Interviewer: The target is carboxymuconolactone decarboxylase: MSDKSEKGLPKHYVSIRERFEEYGSAISDLGRTVRENGPIDEKNSQLIQLAASAAIRSEGAVHSHGKQALQNGASPDEVYQTLLLLTSTIGFPNVAAAISWIDDLFED

The starting nanobody, numbered sequentially along its chain, is: QLQLVESGGGLVQAGGSMRLSCAASGTISHTEMGWHRQAPGKQRELVAKIVIKFTYYDDSVKGRFTISRDNTKNTVYLQMNSLKVEDTAVYYCAAQPVSKYSETYWGQGTQVTVSS

In silico complex, binder last:
């Protein structure tokens, strides 16, 4: 009986799932709303996210959005052009890094 | 200059299956390969494409058609199942090497006719 306070957390510990439930629902609703209420198709949506991912230097996001662009009908040329278009905005070093990450998608 | 030769077209009953083949004159391992079709009076439309492991299908054929390739034979295939009359068209093989802004190479096409 007396050891409950020594064993750690309160028995009424709030579920992590409960803390994040409203956030998770809002994120899902935001994503659906943005996708469904505009003229940009899934291919171009992924190319836009690819460009944003390159700008923040997120290798994992570049891989993911490049893959999803290809899966939604983008050609390899469109994926590479998306990155090249960024040169005057984010500079050659950032574009070069993103290109190297997209090259990973085509390596055997 | 990559050359493409389609084969496997013909007449098939609705609900049936058919496999198209496209033999390339050179390596396709790093080339986007695709199938397009053109029905009478319609524009040529993309049916399916594959680059490396990534595939894409038009919504009208998802679940019924499967694109695949054999890099050792430089051949790409289109397996067409559960065929419908609206699948009737000339089917064209297309190739676009993964190189910057390369031209698309086209085959001569093969007729697929689905009878009710």
């Amino acid at each position: 009986m007396s050891d409950k306070s020594e064993k750690g957390l309160p028995k009424h510990y709030v579920s992590i799932r409960e803390r994040f439930e409203e956030y998770g629902s809002a994120i899902s609703d935001l994503g659906r709303t943005v996708r469904e209420n505009g003229p940009i198709d899934e291919k171009n949506s992924q190319l836009i996210q690819l460009a944003a991912s390159a700008a923040i230097r997120s290798e994992g996001a570049v891989h993911s959005h490049g893959k999803q662009a290809l899966q939604n009908g983008a050609s390899p040329d469109e994926v590479y052009q998306t990155l090249l278009l960024l040169t005057s905005t984010i500079g050659f070093p950032n574009v070069a890094a993103a290109i190297s990450w997209i090259d990973d998608l085509f390596e055997d | 200059q990559l050359q493409l030769v389609e084969s496997g077209g013909g007449l098939v009953q609705a609900g049936g299956s058919m496999r198209l083949s496209c033999a390339a004159s050179g390596t396709i391992s790093h080339t986007e390969m695709g199938w397009h079709r053109q029905a009478p009076g319609k524009q040529r439309e993309l049916v399916a494409k594959i680059v490396i492991k990534f595939t894409y299908y038009d919504d009208s054929v998802k679940g019924r058609f499967t694109i695949s390739r054999d890099n050792t034979k430089n051949t790409v295939y289109l397996q067409m199942n559960s065929l419908k009359v609206e699948d009737t068209a000339v089917y064209y093989c297309a190739a676009q090497p993964v190189s910057k802004y390369s031209e698309t190479y086209w085959g001569q096409g093969t007729q697929v006719t689905v009878s009710s």

The structures and binding verdicts here are all predictions, with no experiment behind them.

Can you tell me whether H30→Y, I52→F and Q96→R in the binder damage the interface?

Designer: Yes, predicted binding suffers. Originally, H30 and I52 rest against target F106, H30 hydrogen-bonds to its backbone, and Q96 hydrogen-bonds to target D77. The mutant has no reliable placement. Larger rings may crowd F106, but no single replacement can be blamed. The starting design remains the current lead.

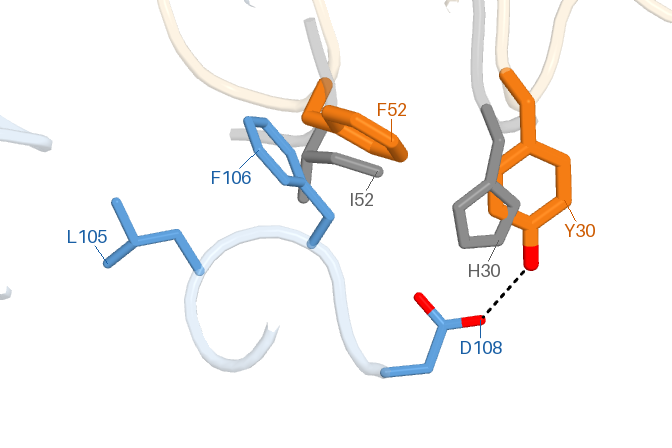
H30→Y and I52→F near target L105, F106 and D108, with old side chains gray, new ones orange and target residues blue. Dashes in these pictures mark polar contacts in a single prediction; the description keeps to bonds found in a majority of the models.

Interviewer: Does V98→L improve binding, or is it a liability?

Designer: It's a predicted liability. V98, in CDR3, sits against target P76 and F106. Leucine is also hydrophobic but reaches farther, and the binder's position becomes uncertain, which suggests there is little spare room.

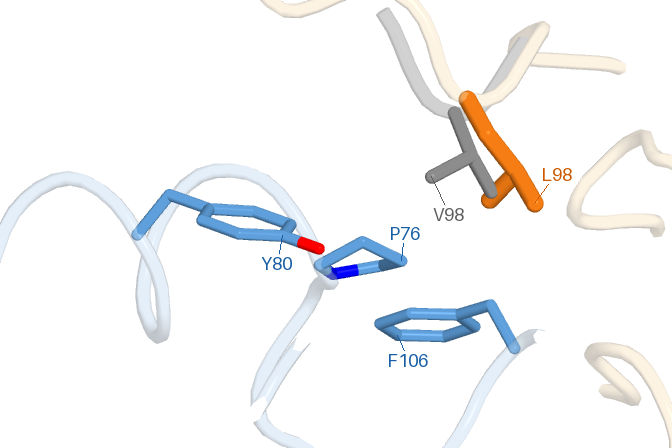
V98→L beside target P76, Y80 and F106.

Interviewer: Does the nanobody bind better with I52→W?

Designer: No, it's expected to bind worse. Isoleucine at this CDR2 position leans on target F106, whereas tryptophan yields no convincing complex. Its double ring is probably too bulky here.

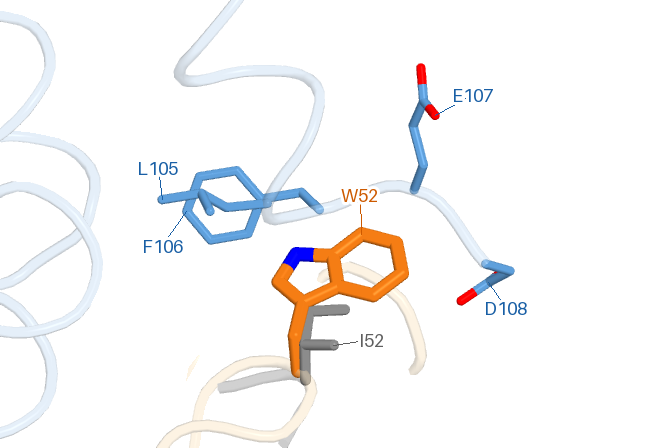
I52→W with target L105, F106, E107 and D108.

Interviewer: Would you label Y56→H, K100→V and Y101→H together a gain, a loss or neutral?

Designer: A predicted loss. Y56 covers target N72 and G73, K100 reaches target L84, and Y101 meets target D77 through packing and its own backbone hydrogen bond. The smaller replacements may give up contact surface, but the modelled complex is too uncertain to tell.

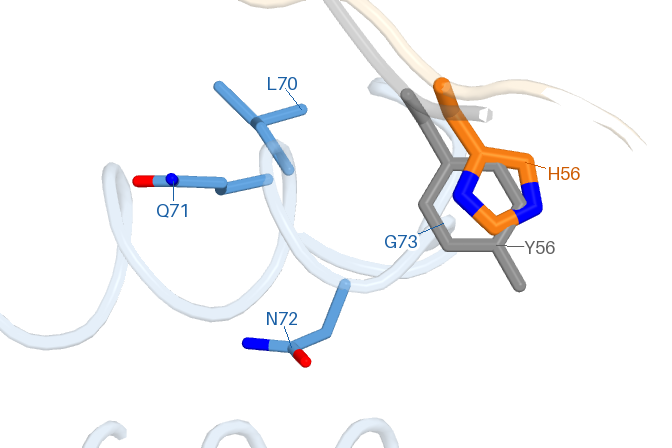
Y56→H alongside target L70, Q71, N72 and G73.

Interviewer: Do H30→R, Y101→G and S102→G weaken binding?

Designer: No, computed binding looks about the same. R30 gives up histidine's hold on target F106 and only grazes target D108. G101 keeps just a faint contact with target D77, as position 102 does before and after. The contacts don't explain why this costs so little, but the original side chains seem dispensable. The current lead stays.

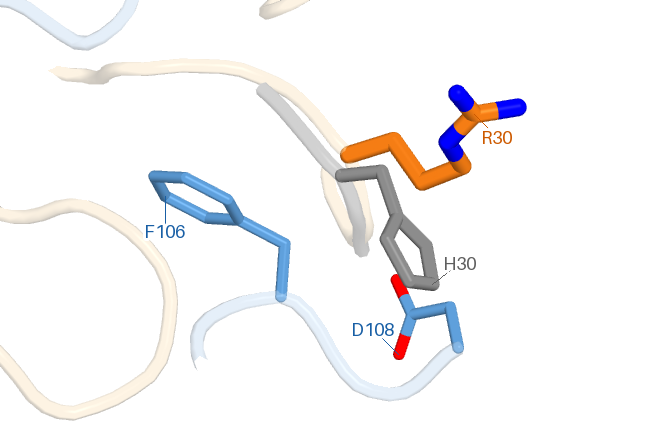
H30→R near target F106 and D108.

Interviewer: Does V51→R hurt binding?

Designer: Yes, it hurts in the prediction. V51, in CDR2, nestles against target P76 and F106, and with arginine the binder finds no dependable position. A long, charged side chain likely fits poorly on that nonpolar patch.

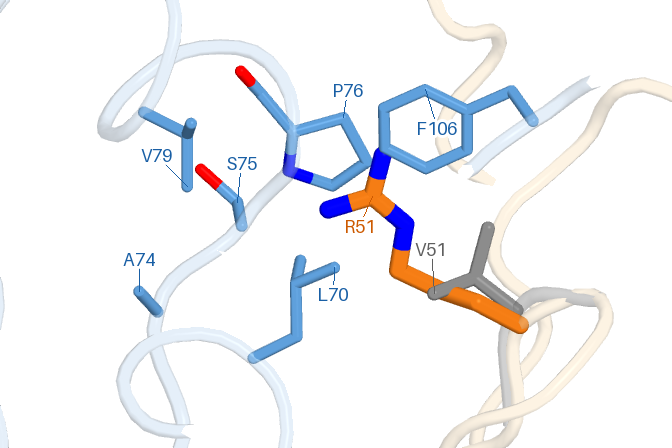
V51→R laid onto the earlier design's pose, among target L70, A74, S75, P76, V79 and F106.

Interviewer: Can you tell me whether K49→E, I52→T and F54→S damage the interface?

Designer: Yes, binding is expected to suffer. K49 hydrogen-bonds to the backbone of target G73, I52 touches target F106, and F54 lies across target K67, L70, Q71 and L105. The mutant cannot be placed with confidence. Glutamate cannot donate lysine's hydrogen bond and serine lacks phenylalanine's nonpolar surface, so either could contribute, though the effects aren't separable.

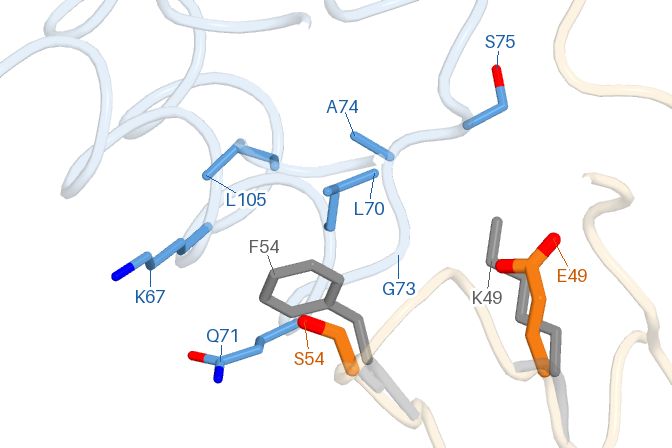
F54→S and K49→E laid onto the earlier design's pose, with target K67, L70, Q71, G73 and L105.

Interviewer: Is I52→S an improvement or a liability?

Designer: It improves predicted binding greatly. Serine keeps isoleucine's contact with target F106 and adds a hydrogen bond to the backbone of target L105. Near the end of a helix, backbone carbonyls often lack partners, and a small hydroxyl side chain can get close enough to supply one. Threonine also has a hydroxyl, but its branching or the accompanying replacements may have masked any benefit. This mutant becomes the current lead.

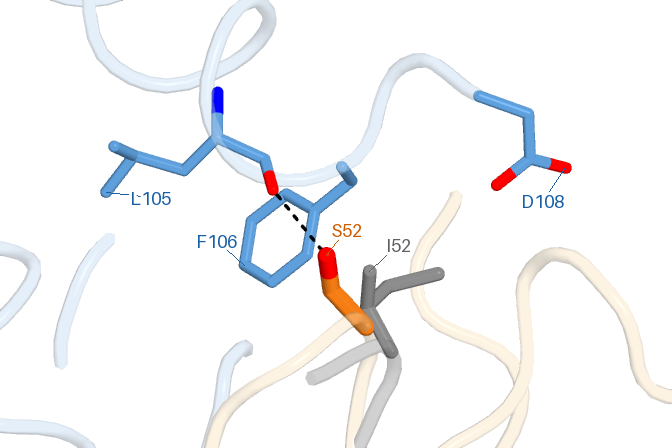
I52→S beside target L105, F106 and D108.

Interviewer: Does that lead bind better with H30→R, F54→I and K100→F?

Designer: Yes, better by prediction. In that lead K100 only brushes target D77, whereas F100 settles against target Y80 and L84, a natural surface for an aromatic ring. I54 keeps target K67, L70 and Q71 but loses L105, and R30 trades histidine's grip on target F106 for glancing contacts. Binder V51, S52 and Y101 also lose packing against target P76, F106 and D77, respectively. The new ring may outweigh all this, though it isn't tested alone. All three replacements enter the current lead.

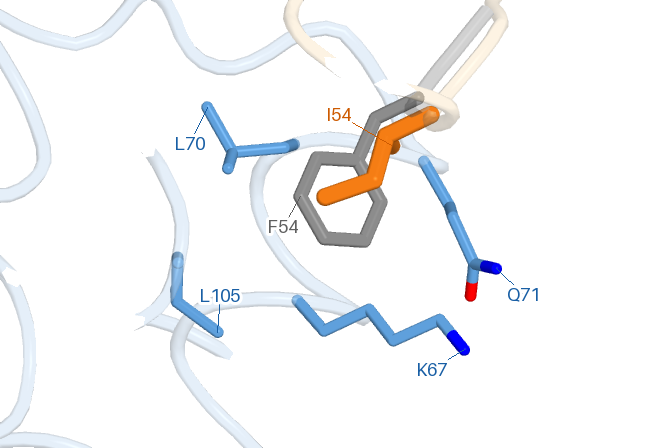
F54→I with target K67, L70, Q71 and L105.

Interviewer: Is I54→Q a gain, a loss or neutral?

Designer: A computed loss. Glutamine still meets target K67 and L70 but lets go of Q71, and a new hydrogen bond from binder S29 to target D108 doesn't compensate. This face of the helix seems to prefer a hydrophobic partner, so I54 stays.

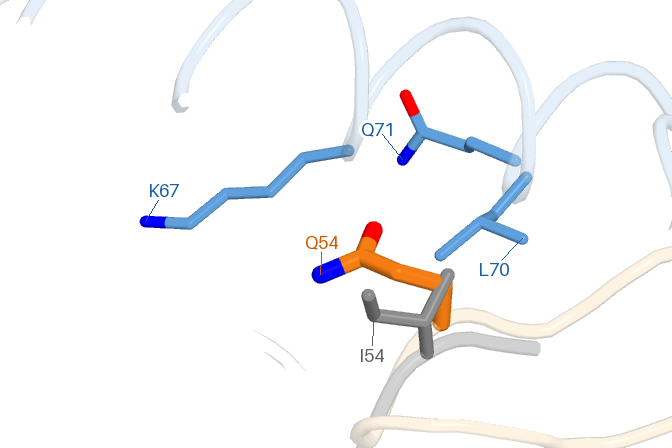
I54→Q next to target K67, L70 and Q71.

Interviewer: Does K49→Y weaken binding?

Designer: Yes, modelled binding falls sharply. Lysine hydrogen-bonds to the backbone of target G73, while tyrosine bonds to the backbones of target L70, G73 and A74. That looks richer, so the local contacts don't explain the drop. Binder V51 does lose its packing against target L70, hinting that the ring disturbs the neighbouring fit.

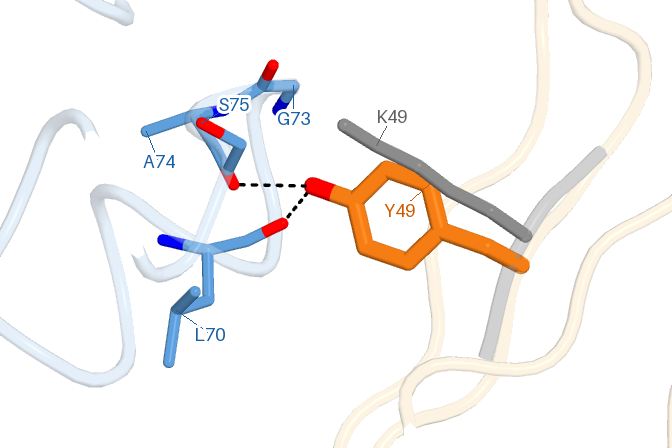
K49→Y near target L70, G73, A74 and S75.

Interviewer: Do Y56→L, V98→A and F100→M hurt binding?

Designer: Yes, they're predicted to hurt badly. In the current lead, Y56 covers target N72 and G73, V98 meets target P76 and F106, and F100 meets target Y80 and L84. No trustworthy arrangement emerges for the mutant. Removing both rings and trimming the valine plausibly strips away too much fitted surface.

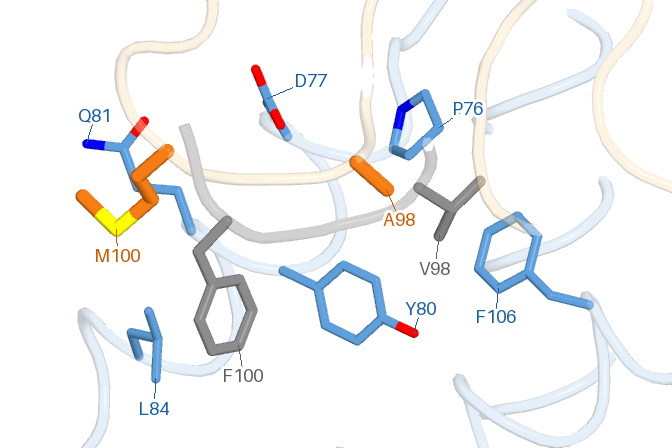
F100→M and V98→A among target P76, D77, Y80, Q81, L84 and F106.

Interviewer: Can you tell me whether T55→M damages the interface?

Designer: No, predicted binding holds. Threonine and methionine both merely skim target Q71, so this CDR2 position appears peripheral. The current lead keeps threonine.

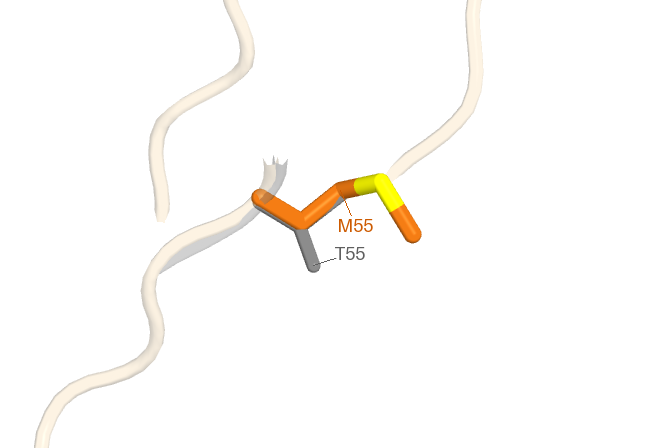
T55→M, with no target residue close enough to be drawn.

Interviewer: Do K49→N, V51→L and V98→F improve binding, or are they a liability?

Designer: They're a major liability in the prediction. K49 normally reaches the backbone of target G73, and both valines press against target F106, with V51 also on target L70 and V98 on target P76. The mutant's placement is unresolved. Asparagine may fall short and the larger hydrophobic residues may overfill the site, but their shares are unknown.

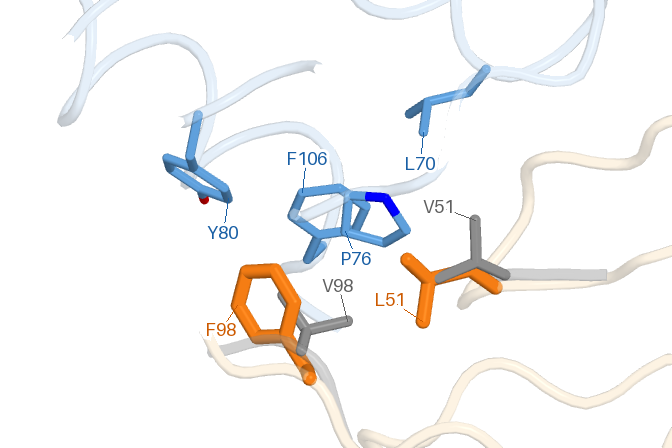
V98→F and V51→L with target L70, P76, Y80 and F106.

Interviewer: Does the nanobody bind better with S29→I?

Designer: No, it's expected to bind about the same. Either residue at this CDR1 position makes only marginal contact with target D108, whose charge offers isoleucine little. The replacement isn't kept.

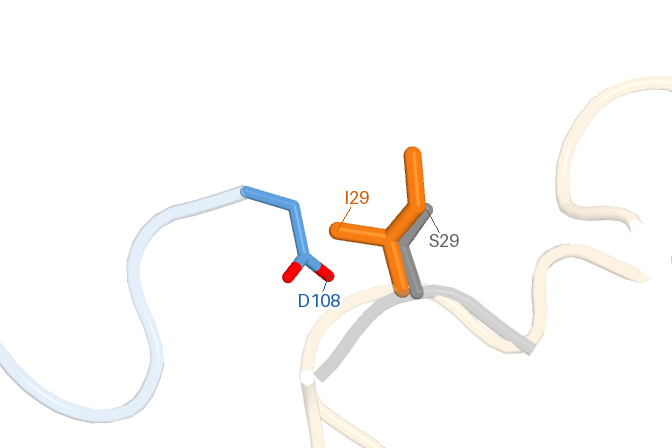
S29→I near target D108.

Interviewer: How would you label S29→R, Y101→G and S102→G: gain, loss or neutral?

Designer: A predicted gain. The replaced positions hardly change their contacts: R29 grazes target D108, G101 preserves its backbone hydrogen bond to target D77, and G102 brushes that same aspartate. Elsewhere, binder S52 gains a hydrogen bond to target D108, and binder F100 now lies against target D77. The glycines may let CDR3 settle around F100, which the earlier mutant with these glycines lacked, and arginine may suit the target's acidic tail. Neither idea is tested separately, and all three replacements are kept.

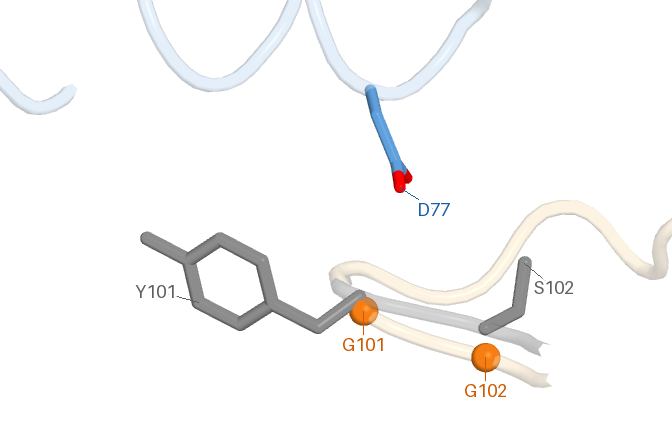
Y101→G and S102→G beside target D77.

Interviewer: Which design ranks best overall?

Designer: The one carrying S29→R, H30→R, I52→S, F54→I, K100→F, Y101→G and S102→G. It has a confidently modelled interface and is predicted to bind far better than the start: QLQLVESGGGLVQAGGSMRLSCAASGTIRRTEMGWHRQAPGKQRELVAKIVSKITYYDDSVKGRFTISRDNTKNTVYLQMNSLKVEDTAVYYCAAQPVSFGGETYWGQGTQVTVSS

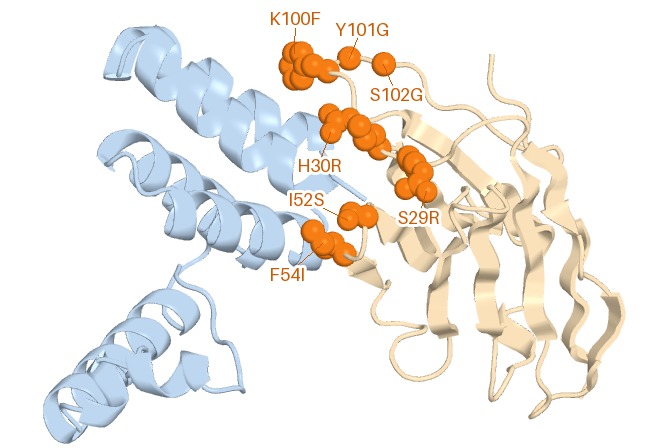
The whole final complex, with the target pale blue, the binder pale orange and side chains that differ from the start as orange spheres.

Interviewer: What does this target want from a binder?

Designer: The predictions favor compact hydrophobic residues at the centre, with binder V51 and V98 against the patch formed by target L70, P76 and F106. Beside them they favor a small hydrogen-bonding residue at binder position 52, where serine reaches target D108 and the backbone of L105. That is the clearest benefit from a single replacement.

Elsewhere in CDR2, they favor lysine at 49 for the backbone of target G73 and a hydrophobic residue at 54 for target K67, L70 and Q71. Aromatic rings appear to suit binder position 56, over target N72 and G73, and position 100, against target D77, Q81 and L84, although that evidence comes from combined replacements. Binder position 101 holds target D77 through its own backbone, so glycine suffices. Binder R30 ends up against target F106 with a backbone hydrogen bond to target D108, while binder positions 29, 55 and 102 look tolerant.

The predictions argue against extra bulk at 52 or 98, arginine at 51, tyrosine at 49 and polar residues at 54. Around target F106 especially, they favor small side chains that fit closely.